A binder to this site on the DUF3263 domain-containing protein from Corynebacterium faces a mixed surface. Its helices display leucine, methionine and phenylalanine close to acidic and basic side chains, so the problem is to cover nonpolar patches without leaving charges buried and unpaired. The nanobody variants below are ranked against this site. All structures and binding effects are computed predictions, with no experimental measurement behind them.

Target sequence: MPIHYLDLLAFEEKAPRSLGAKEEAIRELGLTPVRYYQMLNVAIDDPTVIAEYPLLTARLRRRRDTR

Starting nanobody: EVQLVESGGGVVQPGGSLRLSCAASGFRVEYNRMYWYRQAAGIERELIASISISGSTSYVDSVKGRFTISRDNSENTMYLQMNSLRAEDTGLYYCAKVGFAPLPDGVYVEPIVAVWGQGTLVTVSS

Structure prediction before any mutation:
Amino acid sequence: MPIHYLDLLAFEEKAPRSLGAKEEAIRELGLTPVRYYQMLNVAIDDPTVIAEYPLLTARLRRRRDTR
Amino acid sequence: EVQLVESGGGVVQPGGSLRLSCAASGFRVEYNRMYWYRQAAGIERELIASISISGSTSYVDSVKGRFTISRDNSENTMYLQMNSLRAEDTGLYYCAKVGFAPLPDGVYVEPIVAVWGQGTLVTVSS
């Protein structure tokens, strides 16, 4: 299980609510916002990530699957 | 403009204690995975402790139970409390910020050490 997937979910849970502040924090991770969400979309299907973040991953999968 | 500045190193007797500090600027420690490394003379840097974005910690066996990584998000500073120091703990101690770099395929990324501090020297001798 890639440890950086858990870091992404921890970040998503703790991140600033404002889009501008969140994007600034994402860039501080070393990611563009596009790349961040690409990685997040993969991470929310990982079984270990789901076990650690069951409610957050379910919400994020619902948003991904209705797009 | 991202910087890490370590401090708190010094000379201490075996069994002694030191607390190292890693002051960060240009990013928030609370939103980033952070590491402590050490380097003895003539050896590659060794990862010794980690604190994740969630605050979960991990340690290599040689320091487990003696060293404690922590952070103070309001001070934007990470710490390493070192107790029961041994001669083998002598070395240069670096903090590091983890970031991501693109893989050659351009699709996926890997976690990397993105930023290093200059290091602070710890000498354990009688």

Residues are numbered sequentially along each chain, not by an antibody scheme. Every mutation is in the binder, and each trial is compared with the template, the best design up to that point.

Trial 1 makes I53D in CDR2, where isoleucine lies against the target's Asp7, Ala10 and Phe11. The predicted loss is large. No reliable binding pose emerges, probably because aspartate removes nonpolar contact and brings a negative charge close to that of Asp7.

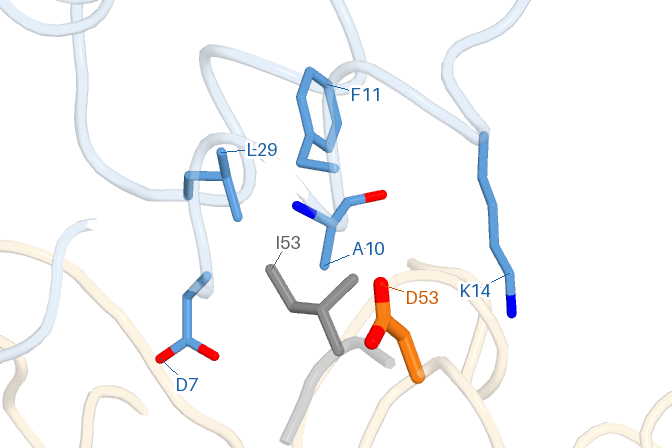
I53D beside target Asp7, Ala10, Phe11 and Lys14, with the old side chain gray, the new one orange and target residues blue. Throughout, dashed lines are the polar contacts of just the one model drawn; only those that persist from model to model count as bonds in the text.

Trial 2 tests V107K, at a CDR3 valine that only grazes the target's Arg35. The variant outperforms the template in silico and replaces it. Lys107 forms a backbone hydrogen bond with Arg35. That bond may account for the gain, while the flexible side chain could keep its charge away from the arginine.

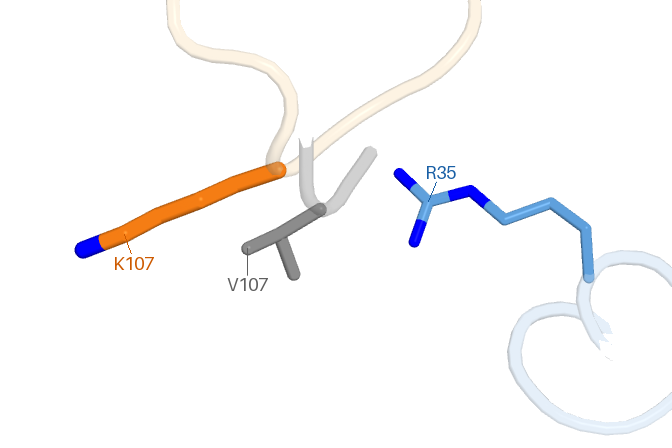
V107K beside target Arg35.

In trial 3, Y31W replaces a CDR1 tyrosine that rests on the target's Phe11, Lys14 and Pro16. It underperforms badly in silico. The complex can no longer be modelled with confidence, which suggests that the indole is too bulky for a space that holds a single ring.

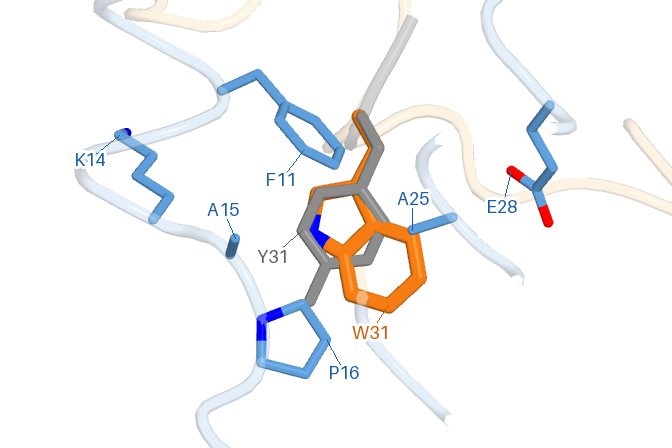
Y31W among target Phe11, Lys14, Pro16 and Ala25.

Trial 4 pairs F100L with P111Q in CDR3. Phe100 contacts the target's His4, Leu29, Leu31 and Met39 and shares a main-chain hydrogen bond with Leu29, while Pro111 sits against His4. The result is a predicted loss. Leu100 keeps the bond but packs against only His4 and Leu31, and Gln111 stays on His4 while adding a hydrogen bond to target Asp7. Binder Val109 also moves from target Leu31 and Arg35 to His4. Thinner packing may outweigh the new bond, though this trial cannot separate the mutations.

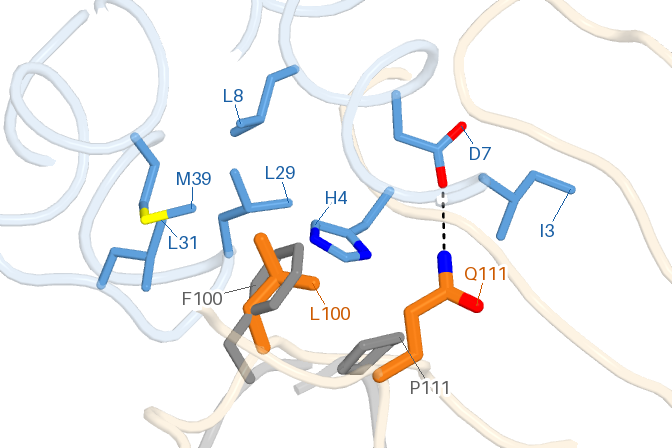
F100L and P111Q with target His4, Asp7, Leu29, Leu31 and Met39.

Trial 5 makes F100L alone, removing the same ring from the same neighbours. This variant also underperforms in silico. Leu100 retains the main-chain bond and touches target Leu8 and Leu31, but gives up packing with His4, Leu29 and Met39. Elsewhere in the binder, Arg33 and Val109 lose some contact, and Tyr108 reaches target Tyr5. F100L is thus enough for a loss, probably because leucine cannot span the surface that the ring covers.

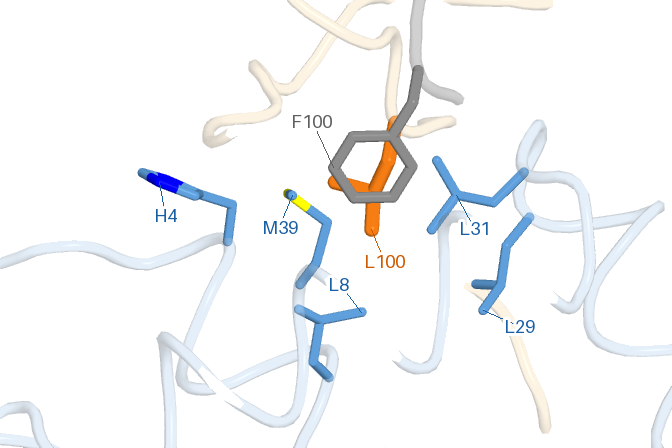
F100L with target His4, Leu8, Leu29, Leu31 and Met39.

Trial 6 introduces S52K at a CDR2 serine in marginal contact with the target's Asp7. Predicted binding is essentially unchanged, and the template stays. Lys52 finds no lasting partner, and binder Arg33 loses its packing against Asp7. A positive charge near this acid seems to offer little if it does not settle there.

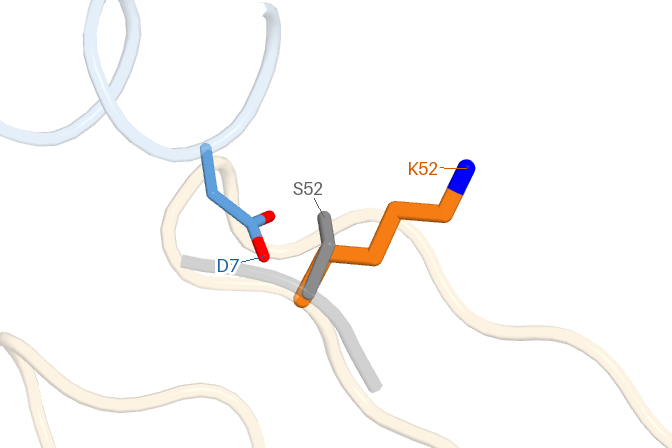
S52K beside target Asp7.

Trial 7 combines R33P and V109L. Arg33 in CDR1 lies against the target's Ile3 and Asp7 and forms a salt bridge with the latter, while Val109 in CDR3 meets target Leu31, Arg35 and Met39. Together they give a predicted loss. Pro33 hardly reaches the target, whereas Leu109 contacts His4, Leu31 and Met39 and makes a backbone hydrogen bond with His4. The missing salt bridge is a plausible cause, but other contacts shift too, and neither mutation is isolated.

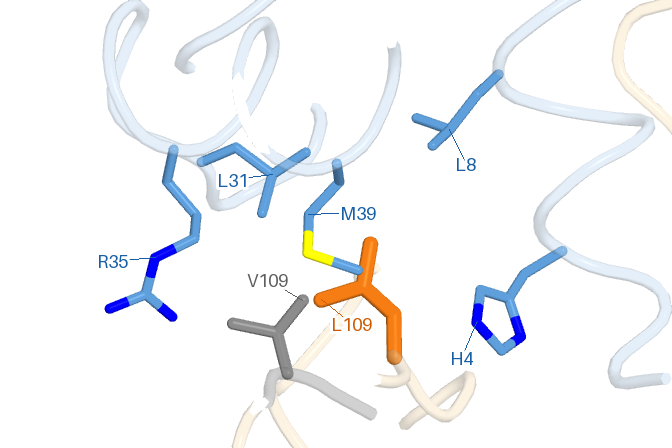
V109L with target His4, Leu8, Leu31, Arg35 and Met39.

In trial 8, F27Y and R28L change two CDR1 residues that meet the target's Glu28, Phe27 through packing and Arg28 through a backbone hydrogen bond. The pair underperforms by a wide margin in silico. There is no dependable pose to inspect, but losing a positive charge near the glutamate or having to accommodate a hydroxyl could be responsible.

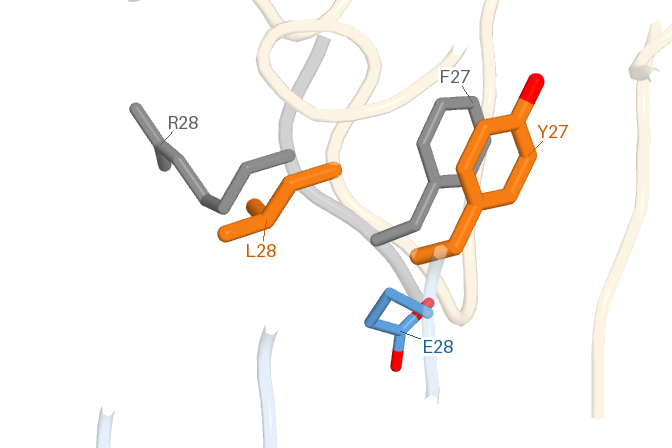
F27Y and R28L beside target Glu28.

Trial 9 makes I53N. In the template, Ile53 covers the target's Asp7, Ala10 and Phe11 and has a backbone hydrogen bond with Lys14. A large predicted loss follows, and the binder's placement becomes uncertain. Since neutral asparagine fares as poorly as aspartate, the shared problem is probably the loss of a well-fitting nonpolar side chain, beyond any charge repulsion.

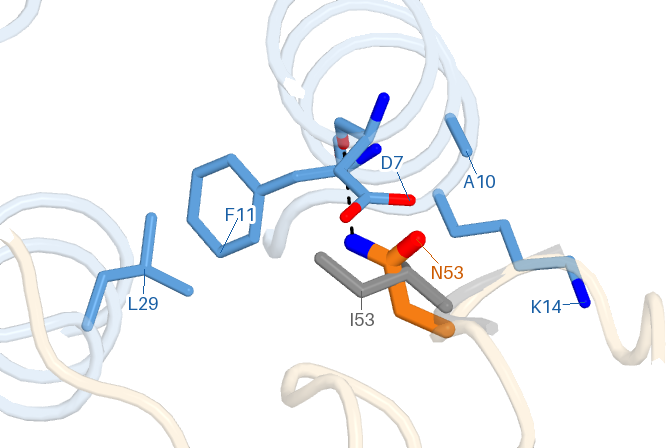
I53N with target Asp7, Ala10, Phe11 and Lys14.

Trial 10 joins Y31F to Y108G. Tyr31 rests on the target's Phe11, Lys14 and Pro16, and Tyr108 in CDR3 only brushes target Arg35. This is a predicted gain, and both mutations enter the template. Phe31 keeps the same partners and Gly108 remains at the fringe, so the contacts do not explain the result. Shedding a hydroxyl in a largely nonpolar spot or freeing the CDR3 backbone might contribute.

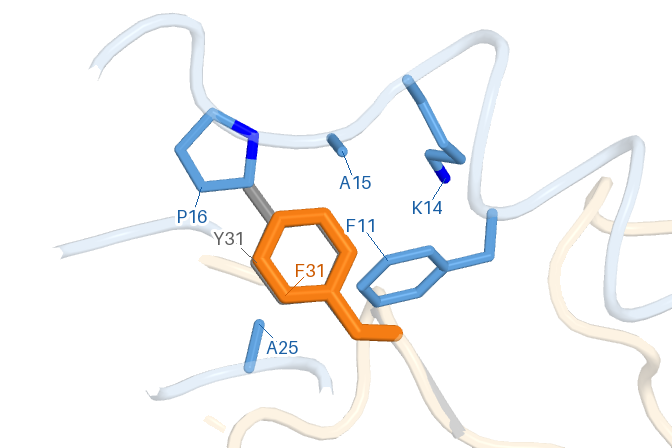
Y31F among target Phe11, Lys14, Pro16 and Ala25.

Trial 11 tests F27M with I53L. Phe27 leans on the target's Glu28, and Ile53 fits against target Asp7, Ala10, Phe11 and Lys14, with a backbone hydrogen bond to the lysine. In silico, the variant underperforms severely. It yields no trustworthy pose even though both replacements are hydrophobic, which suggests that shape matters at one or both positions.

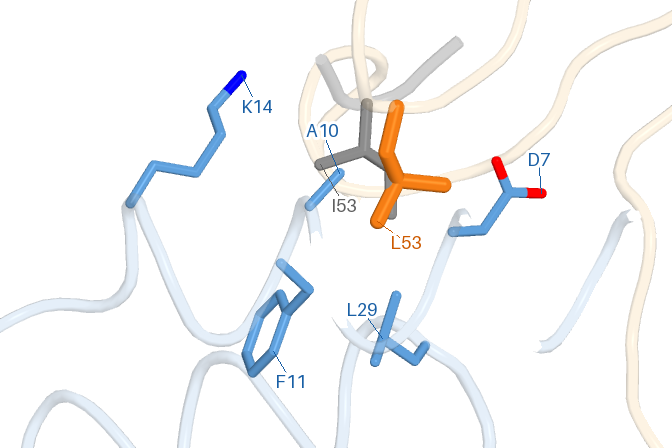
I53L with target Asp7, Ala10, Phe11 and Lys14.

Trial 12 applies S52Y to the serine at the edge of the target's Asp7. The mutation brings a predicted gain and is carried forward. Tyr52 makes only light contact with target Ile3 and Asp7. Its ring may cover the rim of the site in a way that serine and lysine do not, although such faint contacts are weak evidence.

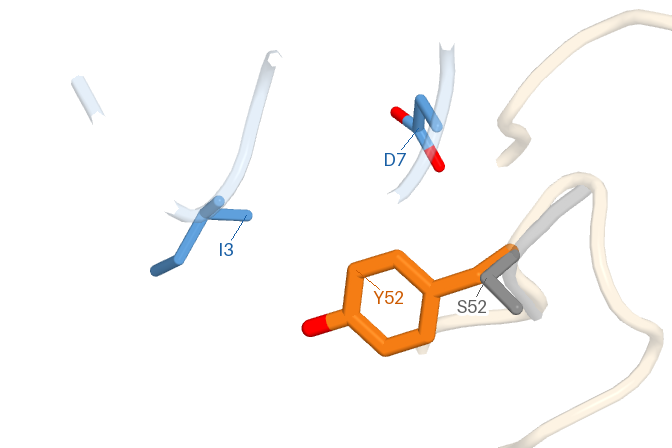
S52Y beside target Ile3 and Asp7.

Trial 13 makes V109L and I112Y in CDR3. Val109 contacts the target's Leu31, Arg35 and Met39, while Ile112 has no persistent target partner. The pair outperforms the template in silico, and both mutations are kept. Leu109 now lies against target His4, Leu8 and Met39, and Tyr112 skims Gly30. Binder Arg33 gains a hydrogen bond to His4, and binder Tyr52 and Phe100 settle against target Asp7. In exchange, Phe100 stops packing with target Leu29 and Leu31, and binder Phe31 leaves target Ala25. A closer fit to the helix bearing His4 and Asp7 may explain the gain, but neither mutation can be credited alone.

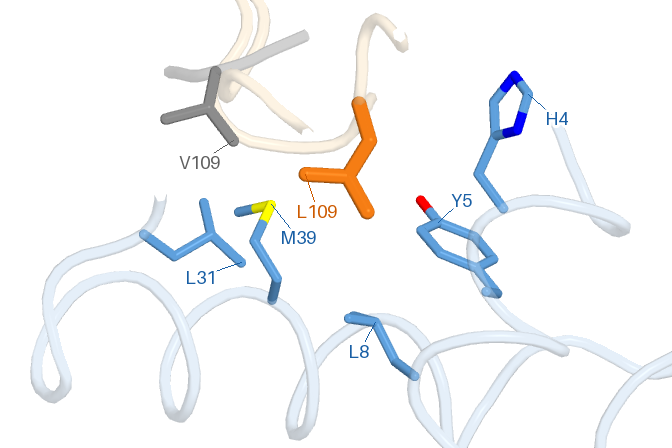
V109L with target His4, Leu8, Leu31 and Met39, with the old binder laid onto the new pose.

In trial 14, R28D accompanies I53Y. Arg28 now has only slight contact with the target's Glu28, while Ile53 covers target Asp7, Ala10 and Phe11 and makes backbone hydrogen bonds with Asp7 and Lys14. The outcome is a large predicted loss. With no convincing pose, the cause is open: aspartate may repel Glu28, and tyrosine may overfill the space that isoleucine occupies.

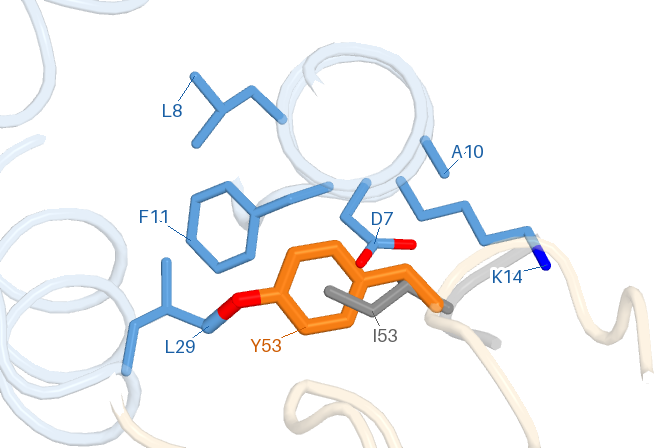
I53Y with target Asp7, Ala10, Phe11 and Lys14.

Trial 15 combines Y52M and G106Y. Tyr52 lies on the target's Ile3 and Asp7, and Gly106 in CDR3 just reaches target Met39 and Val42. The variant underperforms heavily in silico. Met52 keeps only a faint touch on Asp7, while Tyr106 packs against target Arg35 and hydrogen-bonds to it. These new contacts apparently fail to offset the loss of the ring at 52, of glycine's backbone freedom at 106, or both.

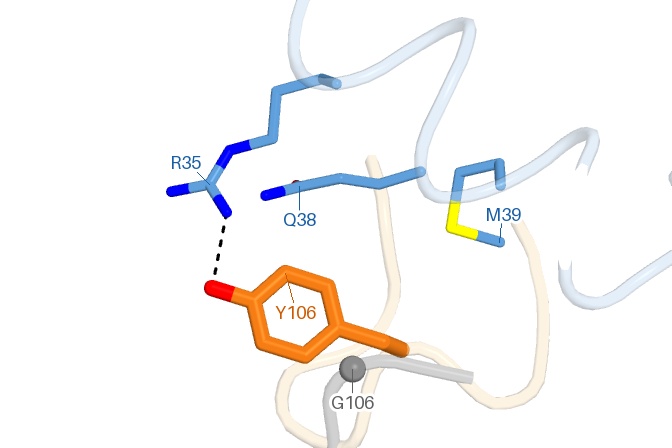
G106Y beside target Arg35, Gln38 and Met39.

Trial 16 pairs F31Y with R33P. Phe31 sits on the target's Phe11, Lys14 and Pro16, and Arg33 hydrogen-bonds to target His4 while packing and forming a salt bridge with Asp7. The predicted loss is steep. Tyr31 keeps the ring's partners, but Pro33 only grazes target Asp7 and Leu29, and binder Ile53 loses its backbone bond with Lys14. Proline is the likelier cause, since it removes arginine's polar contacts and constrains the loop, though the restored hydroxyl may add to the cost.

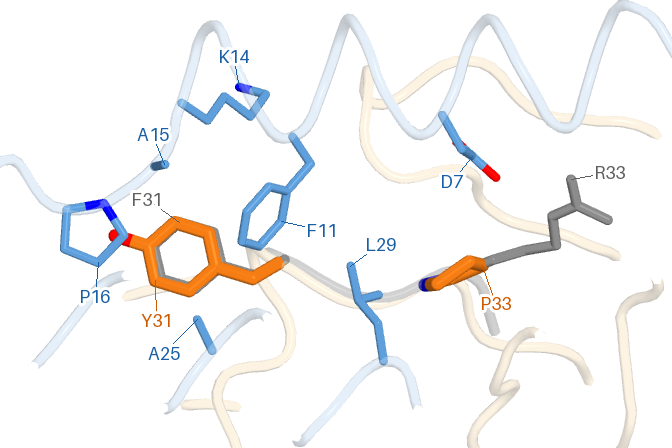
F31Y and R33P with target Asp7, Phe11, Lys14, Pro16 and Leu29.

Trial 17 makes N32D and F100K. Asn32 in CDR1 lightly touches the target's Glu28 and Leu29, while Phe100 rests on target His4 and Asp7 and keeps its main-chain bond with Leu29. This pair greatly underperforms the template in silico. No well-defined complex is predicted. Lysine may put a charge where a ring is needed, and aspartate may be repelled by Glu28.

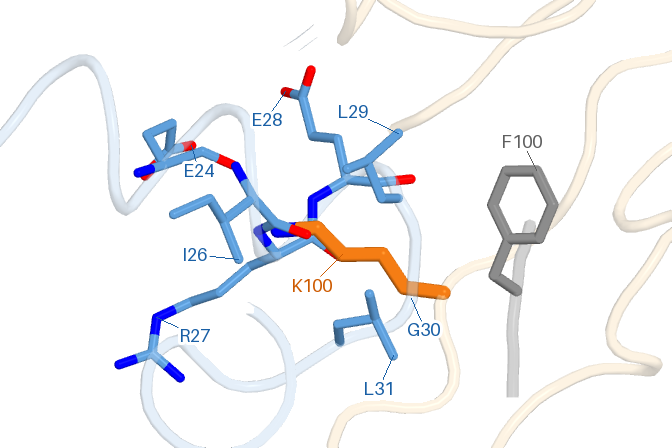
F100K near target Glu28, Leu29, Gly30 and Leu31, with the variant laid onto the earlier design's pose.

The best design overall is the template from trial 13, carrying Y31F, S52Y, V107K, Y108G, V109L and I112Y. It far outperforms the starting nanobody in silico, and its interface is modelled with confidence.

Final sequence: EVQLVESGGGVVQPGGSLRLSCAASGFRVEFNRMYWYRQAAGIERELIASIYISGSTSYVDSVKGRFTISRDNSENTMYLQMNSLRAEDTGLYYCAKVGFAPLPDGKGLEPYVAVWGQGTLVTVSS

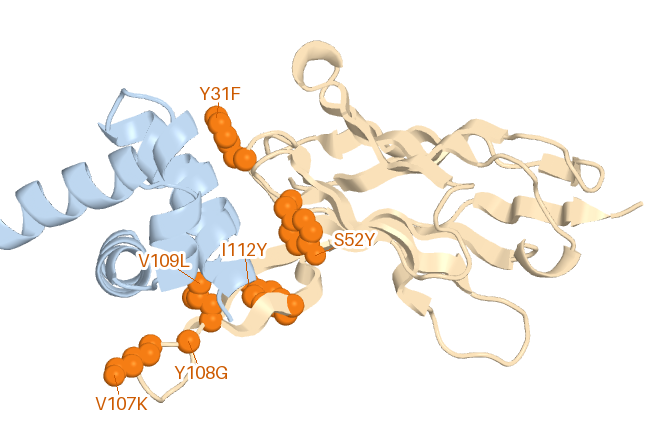
The whole final complex, with the target pale blue, the binder pale orange and the side chains that differ from the start as orange spheres.

The predictions favor a binder that lays closely fitting, mostly nonpolar side chains along the target helix running from Ile3 to Lys14. That means isoleucine at binder position 53 over target Ala10 and Phe11, a single aromatic ring at 31 against Phe11, Lys14 and Pro16, and phenylalanine at 100 by His4. Tyrosine is favored at 52, beside target Ile3 and Asp7, and lysine at 107, whose backbone hydrogen bond is with target Tyr5 in the final model. Leucine at 109 covers target His4, Leu8 and Met39, although it, Phe31, Gly108 and Tyr112 are supported only by paired mutations.

Polar contacts complete the modelled interface. Binder Arg33 engages target Asp7 and His4, while binder Lys97 and the main chain of Phe100 bond to the target backbone at Glu28 and Leu29, with binder Phe27 resting on Glu28. The predictions argue most directly against aspartate or asparagine at 53, tryptophan at 31 and leucine at 100. Less certainly, because the evidence comes from pairs, they also disfavor proline at 33, leucine or tyrosine at 53, lysine at 100, replacing Phe27 or Gly106, and placing acidic side chains near the target's Glu28.